# Designing a nanobody against a GerMN domain-containing protein

The target is a GerMN domain-containing protein from Streptomycetaceae, possibly just one domain of it.

Target sequence: MLSLVLSPEGTIVTTAQDQTAEPSAQVAVTLDGCAKEDARAVLTALSTSFPSDRSADDLPDDDETGRPTIWTATYDVSQTLALPGPARLSEPVTVTAQGGYRAVDRLRESLAEAFAVRVVGTAAGDQEQEAQLRLDNQ

Starting nanobody: QVQLQESGGGLVQAGGSLRLSCKASGILSRMNIVTWYRQAPGKERELVALIRKLGTTHTVDSVKGRFTISRDNVQNTVYLEMNNLKPEDTAVYYCNALDLGSGKSYWGQGTQVTVSS

The two are predicted to dock like this:
């Protein structure tokens, strides 16, 4: 049983009640070659469910390039905060998720609330996976 | 604490090749993503290529087919092989390594690549 306790500063921390430091429920997410608006839609859906390492200042929409690029973010999927509603994509997006098996599955399940999600590739390690997810409009 | 050191940059003529190395003081194979970025003068830092812990890679379209990222876990090093270099590839190249377990990423100090016409 994992317990999560906020510190007095309001930062979420794992306390000594965990008998060993459990592996982080972090998932690294990579979006490849999608438009800025589509990247924002995907990252916004994930941020509805999970805390992220990205701040509002890092949102792709304020980066003016206009060319396809790679977006990366990390998410703490230890708790699903909320489920995102359906969101719109202009074109299908491929998301690569890396993390523990349960962590990646939880992230995929949250994305499935906003998008149609199909697993199009996997790589499996001993305690971790890399999953390629194809996101379309529902 | 992991420290990264890039090497292999230099001056090369257009059409030439270089291989950059990103050597880590810690165990690089535990890093979930190792990424090469570059930054030309007056421009924002841009992602060039990445390699994930389980070995999958990605390379941006502008360098696809010319640049290849690879990893040697015995040498604790990630490489960027750059072929058919163009003047627009001139930049400082940085490596970054992300450790999901700690939530931390680490940056090297960069290595200069200059491609002359």
């Amino acid at each position: 049983m994992l317990s999560l306790v906020l510190s007095p500063e309001g930062t979420i921390v794992t306390t000594a009640q965990d008998q060993t430091a459990e592996p982080s429920a972090q998932v690294a997410v990579t979006l490849d070659g999608c438009a800025k608006e589509d990247a924002r839609a995907v990252l916004t859906a994930l941020s509805t469910s999970f805390p992220s390492d990205r701040s509002a200042d890092d949102l792709p929409d304020d980066d003016e390039t206009g060319r396809p690029t790679i977006w990366t973010a990390t998410y703490d999927v230890s708790q699903t905060l909320a489920l995102p509603g359906p969101a719109r994509l202009s074109e299908p997006v491929t998301v690569t998720a890396q993390g523990g098996y349960r962590a990646v599955d939880r992230l995929r399940e949250s994305l499935a609330e906003a998008f149609a999600v199909r697993v199009v590739g996997t790589a499996a390690g001993d305690q971790e996976q890399e999953a390629q997810l194809r996101l379309d409009n529902q | 604490q992991v420290q990264l050191q890039e090497s292999g940059g230099g001056l090369v003529q257009a059409g030439g090749s270089l291989r950059l190395s990103c050597k880590a003081s810690g165990i690089l194979s535990r890093m979930n993503i190792v990424t090469w970025y570059r930054q030309a003068p007056g421009k924002e830092r841009e992602l060039v290529a990445l390699i994930r812990k389980l070995g999958t890679t990605h390379t941006v379209d502008s360098v696809k087919g010319r640049f290849t990222i690879s990893r040697d876990n015995v040498q604790n090093t990630v490489y960027l092989e750059m072929n058919n270099l163009k003047p627009e590839d001139t930049a400082v190249y940085y490596c970054n390594a992300l450790d999901l377990g700690s939530g931390k990423s680490y940056w090297g100090q960069g290595t200069q690549v200059t491609v002359s016409s």

The target's site lies mostly on strands, including the stretches Q26–D32, I70–T74, T96–Q98 and E128–Q132, where acidic and polar side chains mix with small nonpolar ones. Numbering is sequential along each chain, with no antibody scheme applied.

Every structure and binding effect here is computed rather than measured. Each trial makes its replacements in the binder's running best, initially the starting nanobody, and is compared with it.

## Trial 1: L54V, G55R and L98M

Problem: What do L54V and G55R in CDR2 do alongside L98M in CDR3?

Solution: The trio is predicted to bind worse and is dropped. Binder L54 normally packs against target A123–G125 and E128–E130, while binder G55 grazes E130 and binder L98 has no stable contact. The variant has no reliable pose. Shorter valine may underfill leucine's place, but the replacements cannot be judged separately.

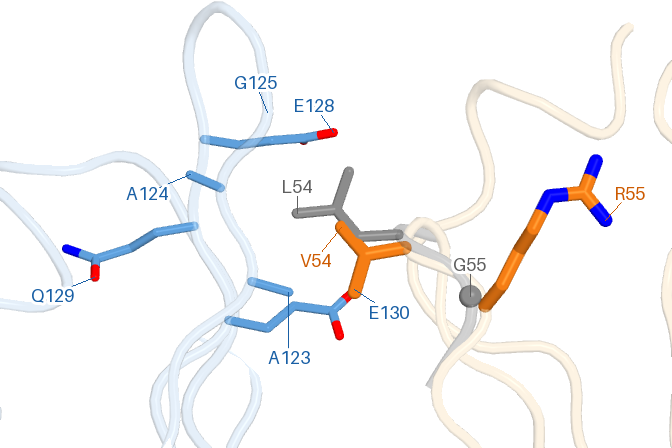
L54V and G55R overlaid on the earlier pose near target A123–G125 and E128–E130, with old side chains gray, new ones orange and target residues blue. Here and below, any dashes link polar atoms that lie close in one sampled model; some don't hold up in repeat predictions, and the text doesn't count them.

## Trial 2: L54N

Problem: How does L54N in CDR2 fare alone?

Solution: It is computed to be unfavorable, so leucine stays. Again no dependable pose emerges. Asparagine is similar in size but polar, which suggests that the target patch around A123 and A124 prefers a nonpolar partner.

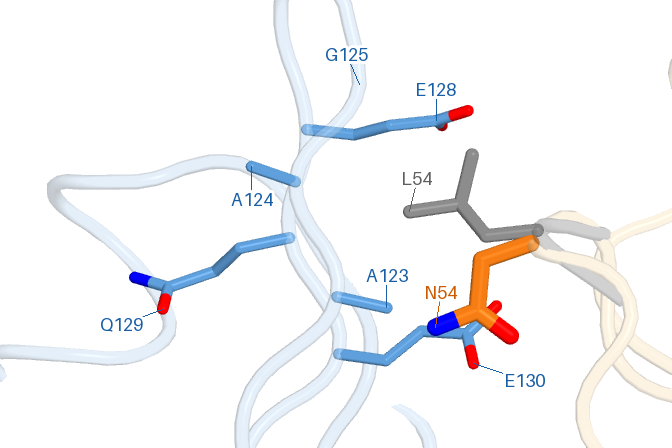
L54N overlaid on the earlier pose near target A123–G125 and E128–E130.

## Trial 3: H58N

Problem: What follows from H58N in CDR2?

Solution: The variant is predicted to bind far better and becomes the running best. Asparagine keeps histidine's hydrogen bond to target D32 without packing against it. Binder N32 and the backbone of binder L100 gain hydrogen bonds to target E128 and S24, respectively, and binder E44 leaves the like-charged target E64, though binder L54 loses some packing. The smaller side chain may let the whole nanobody settle more comfortably.

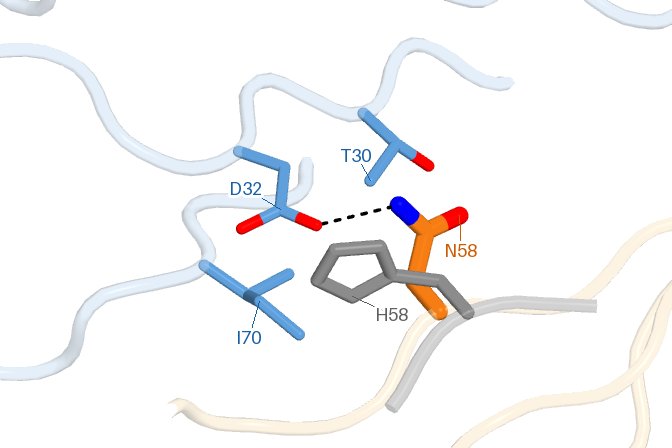
H58N with target T30, D32 and I70.

## Trial 4: R52F

Problem: How does the design respond to R52F in CDR2?

Solution: This replacement is predicted to be helpful and is carried forward. Arginine hydrogen-bonds to target T30 and packs on T96, Q98 and E130; phenylalanine gives up the bond but packs on all four. Binder I33 and L50 gain packing on target A28 and T30, respectively, while binder N58 loses its bond to target D32. A flat ring probably covers this strand surface better than a flexible, charged chain.

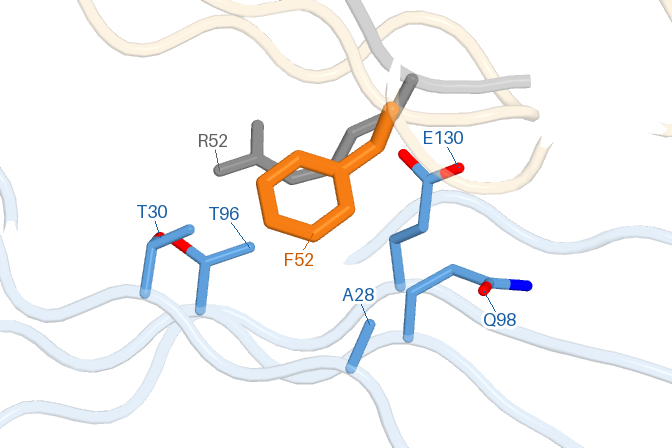
R52F with target A28, T30, T96, Q98 and E130.

## Trial 5: G101N

Problem: What is the effect of G101N in CDR3?

Solution: It is predicted to be harmless but no real help, and the running best stands. Glycine has no lasting contact, and asparagine only brushes target P23, apparently too lightly to matter.

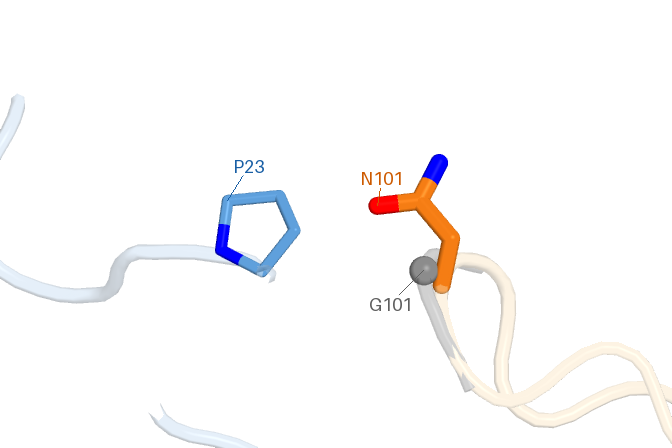
G101N with target P23.

## Trial 6: I33V, G101N and G103R

Problem: What happens when I33V in CDR1 joins G101N and G103R in CDR3?

Solution: The combination is computed to be favorable, and all three enter the running best. Valine touches target A28 more lightly than isoleucine does. Where the glycines had no stable contacts, binder N101 now packs on target P23 and binder R103 skims target Q26. G101N alone makes no predicted difference, so the gain seems to need at least one other replacement, but which is unresolved.

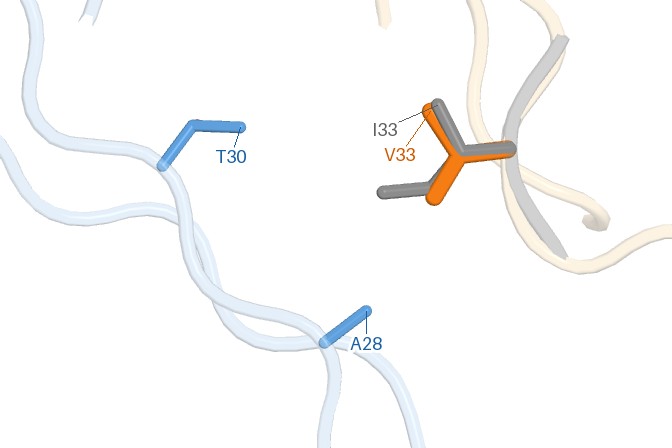
I33V with target A28 and T30.

## Trial 7: F52G

Problem: What comes of F52G in CDR2?

Solution: The variant is predicted to bind far worse, so phenylalanine remains. The ring spans target A28, T30, T96, Q98 and E130, whereas glycine just grazes the last two. The pose shifts, and binder L47, L50 and K53 lose their original packing. The ring probably both fills space and positions its neighbors.

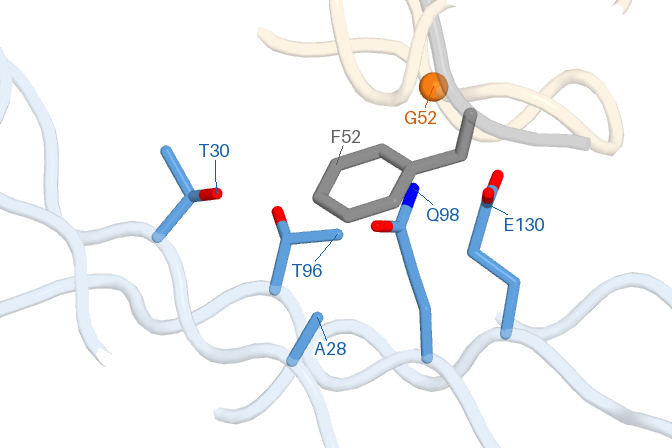
F52G with target A28, T30, T96, Q98 and E130.

## Trial 8: T56R

Problem: How does T56R in CDR2 compare?

Solution: It is predicted to be very harmful and is set aside. Arginine keeps the backbone hydrogen bond to target E130 and gains a bond to Q132, but loses threonine's side-chain bond to E130 and its packing on Q132. Binder D61 also approaches the like-charged target D32. Despite its positive charge, arginine may be too long to engage E130 from here.

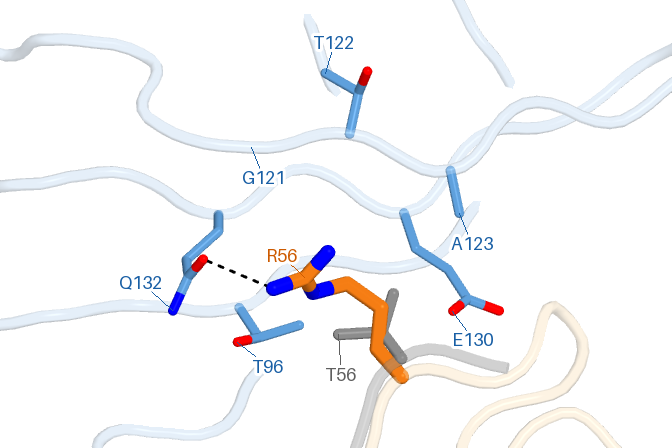
T56R with target T96, G121–A123, E130 and Q132.

## Trial 9: L54N, N58L and N101M

Problem: What do L54N and N58L in CDR2 do together with N101M in CDR3?

Solution: This set is computed to be strongly unfavorable and is discarded. In the running best, binder L54 covers the target's A123 patch, binder N58 hydrogen-bonds to target T30, and binder N101 rests on target P23. The variant cannot be placed with confidence. L54N is already unfavorable alone, so the other two cannot be blamed individually.

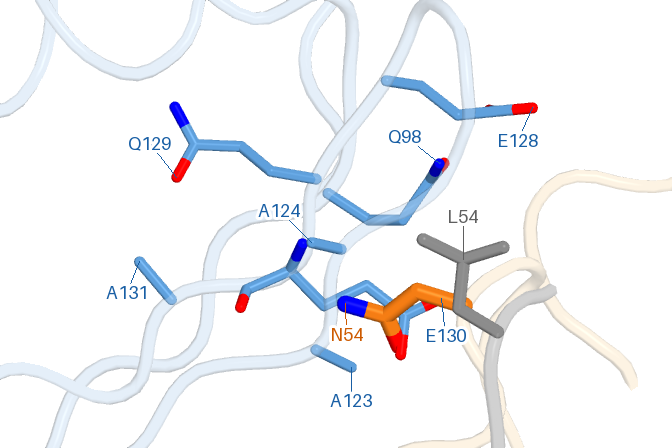
L54N overlaid on the earlier pose near target Q98, A123, A124 and E128–A131.

## Trial 10: L50E, T56N and L100G

Problem: Where do L50E and T56N in CDR2, plus L100G in CDR3, lead?

Solution: Together they are predicted to bind far worse, and none is kept. The nanobody takes a different pose. Binder position 50 trades packing on target T30 for a salt bridge with target R118, and position 56 loses its hold on target E130 and Q132. Position 100 exchanges packing on target Q26–A28 and T74 for a backbone bond to Q132. The new contacts apparently cannot make up for the combined losses.

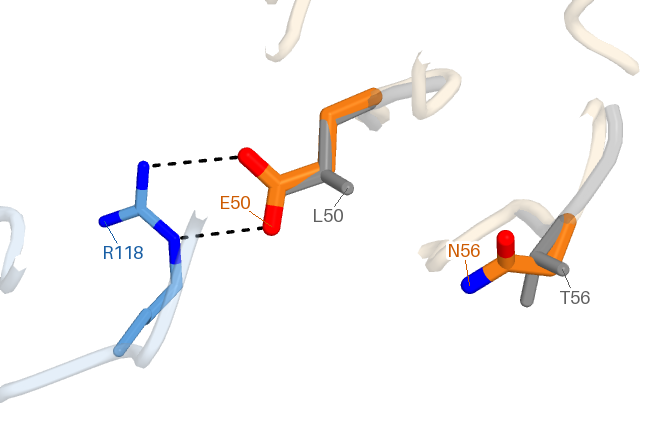
T56N and L50E with target R118, the old binder overlaid on the new pose.

## Trial 11: R103Y

Problem: What does R103Y in CDR3 change?

Solution: The replacement is predicted to be harmful, so arginine stays. Arginine only skims target Q26, while tyrosine packs on target D53 and R54 and hydrogen-bonds to D53 and the T74 backbone. However, the pose shifts, and binder L50 and F52 lose packing on target T30 and A28, respectively. Richer contacts at the edge may come at the center's expense.

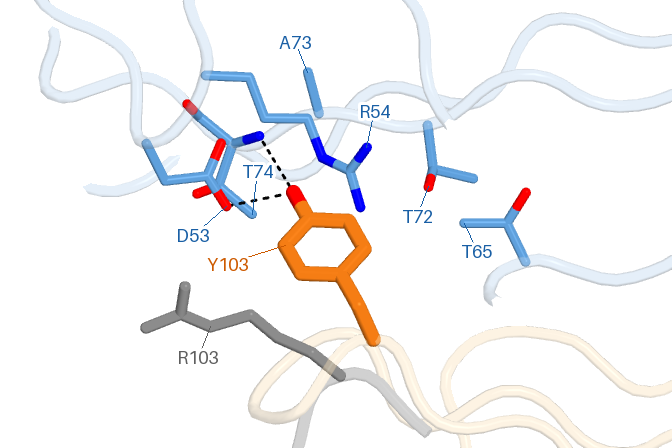
R103Y with target D53, R54, T65 and T72–T74, the old binder overlaid on the new pose.

## Trial 12: K53Q, L54R and R103W

Problem: How do K53Q and L54R in CDR2 fare with R103W in CDR3?

Solution: The variant is predicted to bind far worse and is not adopted. No credible pose is found. Glutamine cannot form binder K53's salt bridge to target E128, arginine puts a charge where binder L54 packs, and tryptophan adds bulk at a position near target Q26. Any of these could contribute.

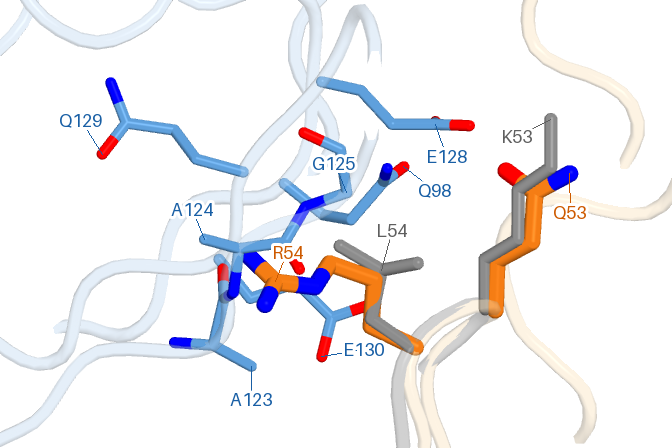
L54R and K53Q overlaid on the earlier pose near target Q98, A123–G125 and E128–E130.

## Trial 13: G55F

Problem: What results from G55F in CDR2?

Solution: It is computed to be about neutral, and glycine is retained. Glycine's backbone hydrogen bond to target E130 gives way to a light touch, and binder F52 loses contact with target A28. The contacts do not explain why these losses cost so little.

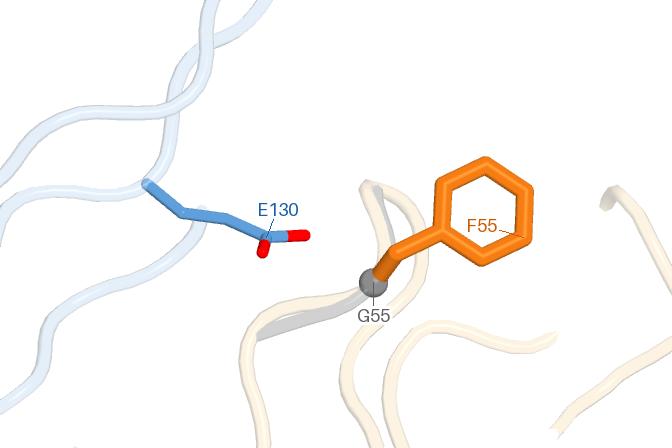
G55F with target E130.

## Trial 14: T56H

Problem: How does T56H in CDR2 turn out?

Solution: Predicted binding is about the same, leaving the running best unchanged. Histidine preserves both the backbone and side-chain hydrogen bonds to target E130 and packs on T96, T122, A123 and Q132. Set beside T56R, this suggests that the side-chain bond matters more than extra packing.

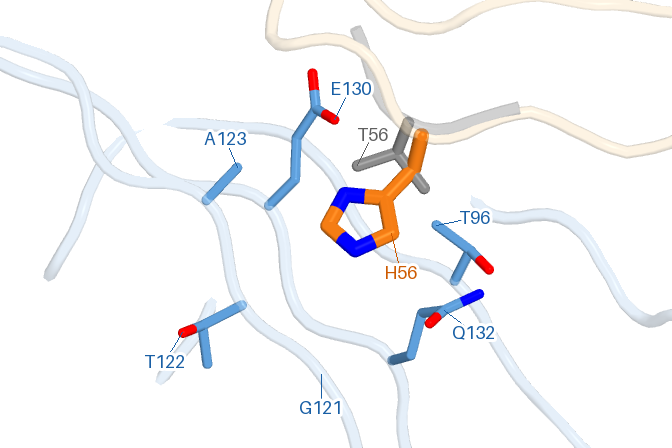
T56H with target T96, G121–A123, E130 and Q132.

## Trial 15: F52W

Problem: What does F52W in CDR2 bring?

Solution: It is computed to be highly unfavorable and is left behind. Phenylalanine lies across target A28, T30, T96, Q98 and E130, but tryptophan yields no trustworthy pose. Its double ring may be too large for that space.

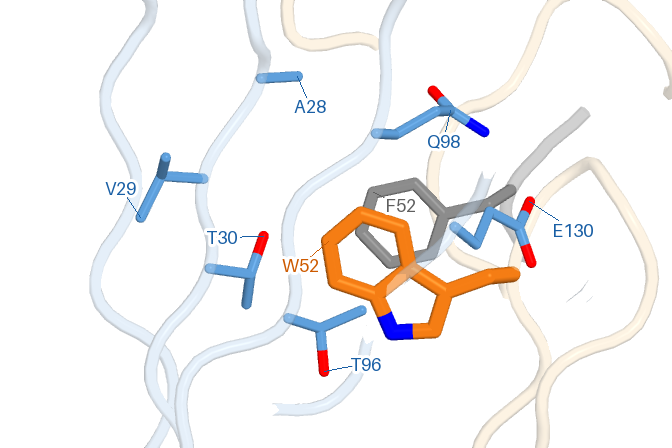
F52W with target A28–T30, T96, Q98 and E130.

## Trial 16: L54M

Problem: What is the outcome of L54M in CDR2?

Solution: Methionine is predicted to bind worse, so leucine is kept. It retains the backbone bond to target E130 and packing on A123 and E130, but loses A124, G125, E128 and Q129. Leucine's branched shape seems to matter as well as its nonpolar character.

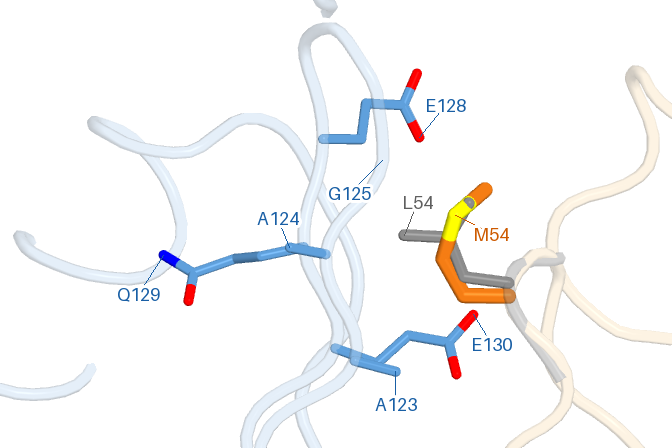
L54M with target A123–G125 and E128–E130.

## The overall best design

The best design comes from trial 6 and carries I33V, R52F, H58N, G101N and G103R. It has a confidently modelled interface and is predicted to bind far better than the start.

Final sequence: QVQLQESGGGLVQAGGSLRLSCKASGILSRMNVVTWYRQAPGKERELVALIFKLGTTNTVDSVKGRFTISRDNVQNTVYLEMNNLKPEDTAVYYCNALDLNSRKSYWGQGTQVTVSS

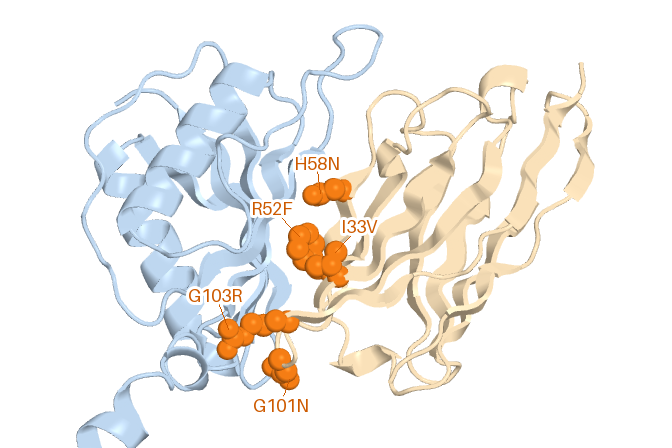
The final complex, with the target pale blue, the binder pale orange and side chains that differ from the start as orange spheres.

## What this target wants

The predictions favor an interface centered on the binder's CDR2. Position 52 suits phenylalanine, lying across the target's strands, and position 54 suits leucine, against target A123–G125 and E128–E130. Position 56 takes threonine or histidine, both of which hydrogen-bond to target E130, and position 58 prefers asparagine to histidine.

Binder K53 supplies a salt bridge to target E128, and binder L50 and L100 add nonpolar packing, though none is tested alone. Binder V33, N101 and R103 are favored as a group, while position 55 tolerates phenylalanine as well as glycine.

The predictions argue against glycine or tryptophan at binder position 52, asparagine or methionine at 54, arginine at 56 and tyrosine at 103. More broadly, they favor preserving the fit of CDR2 over adding contacts that move the nanobody out of place.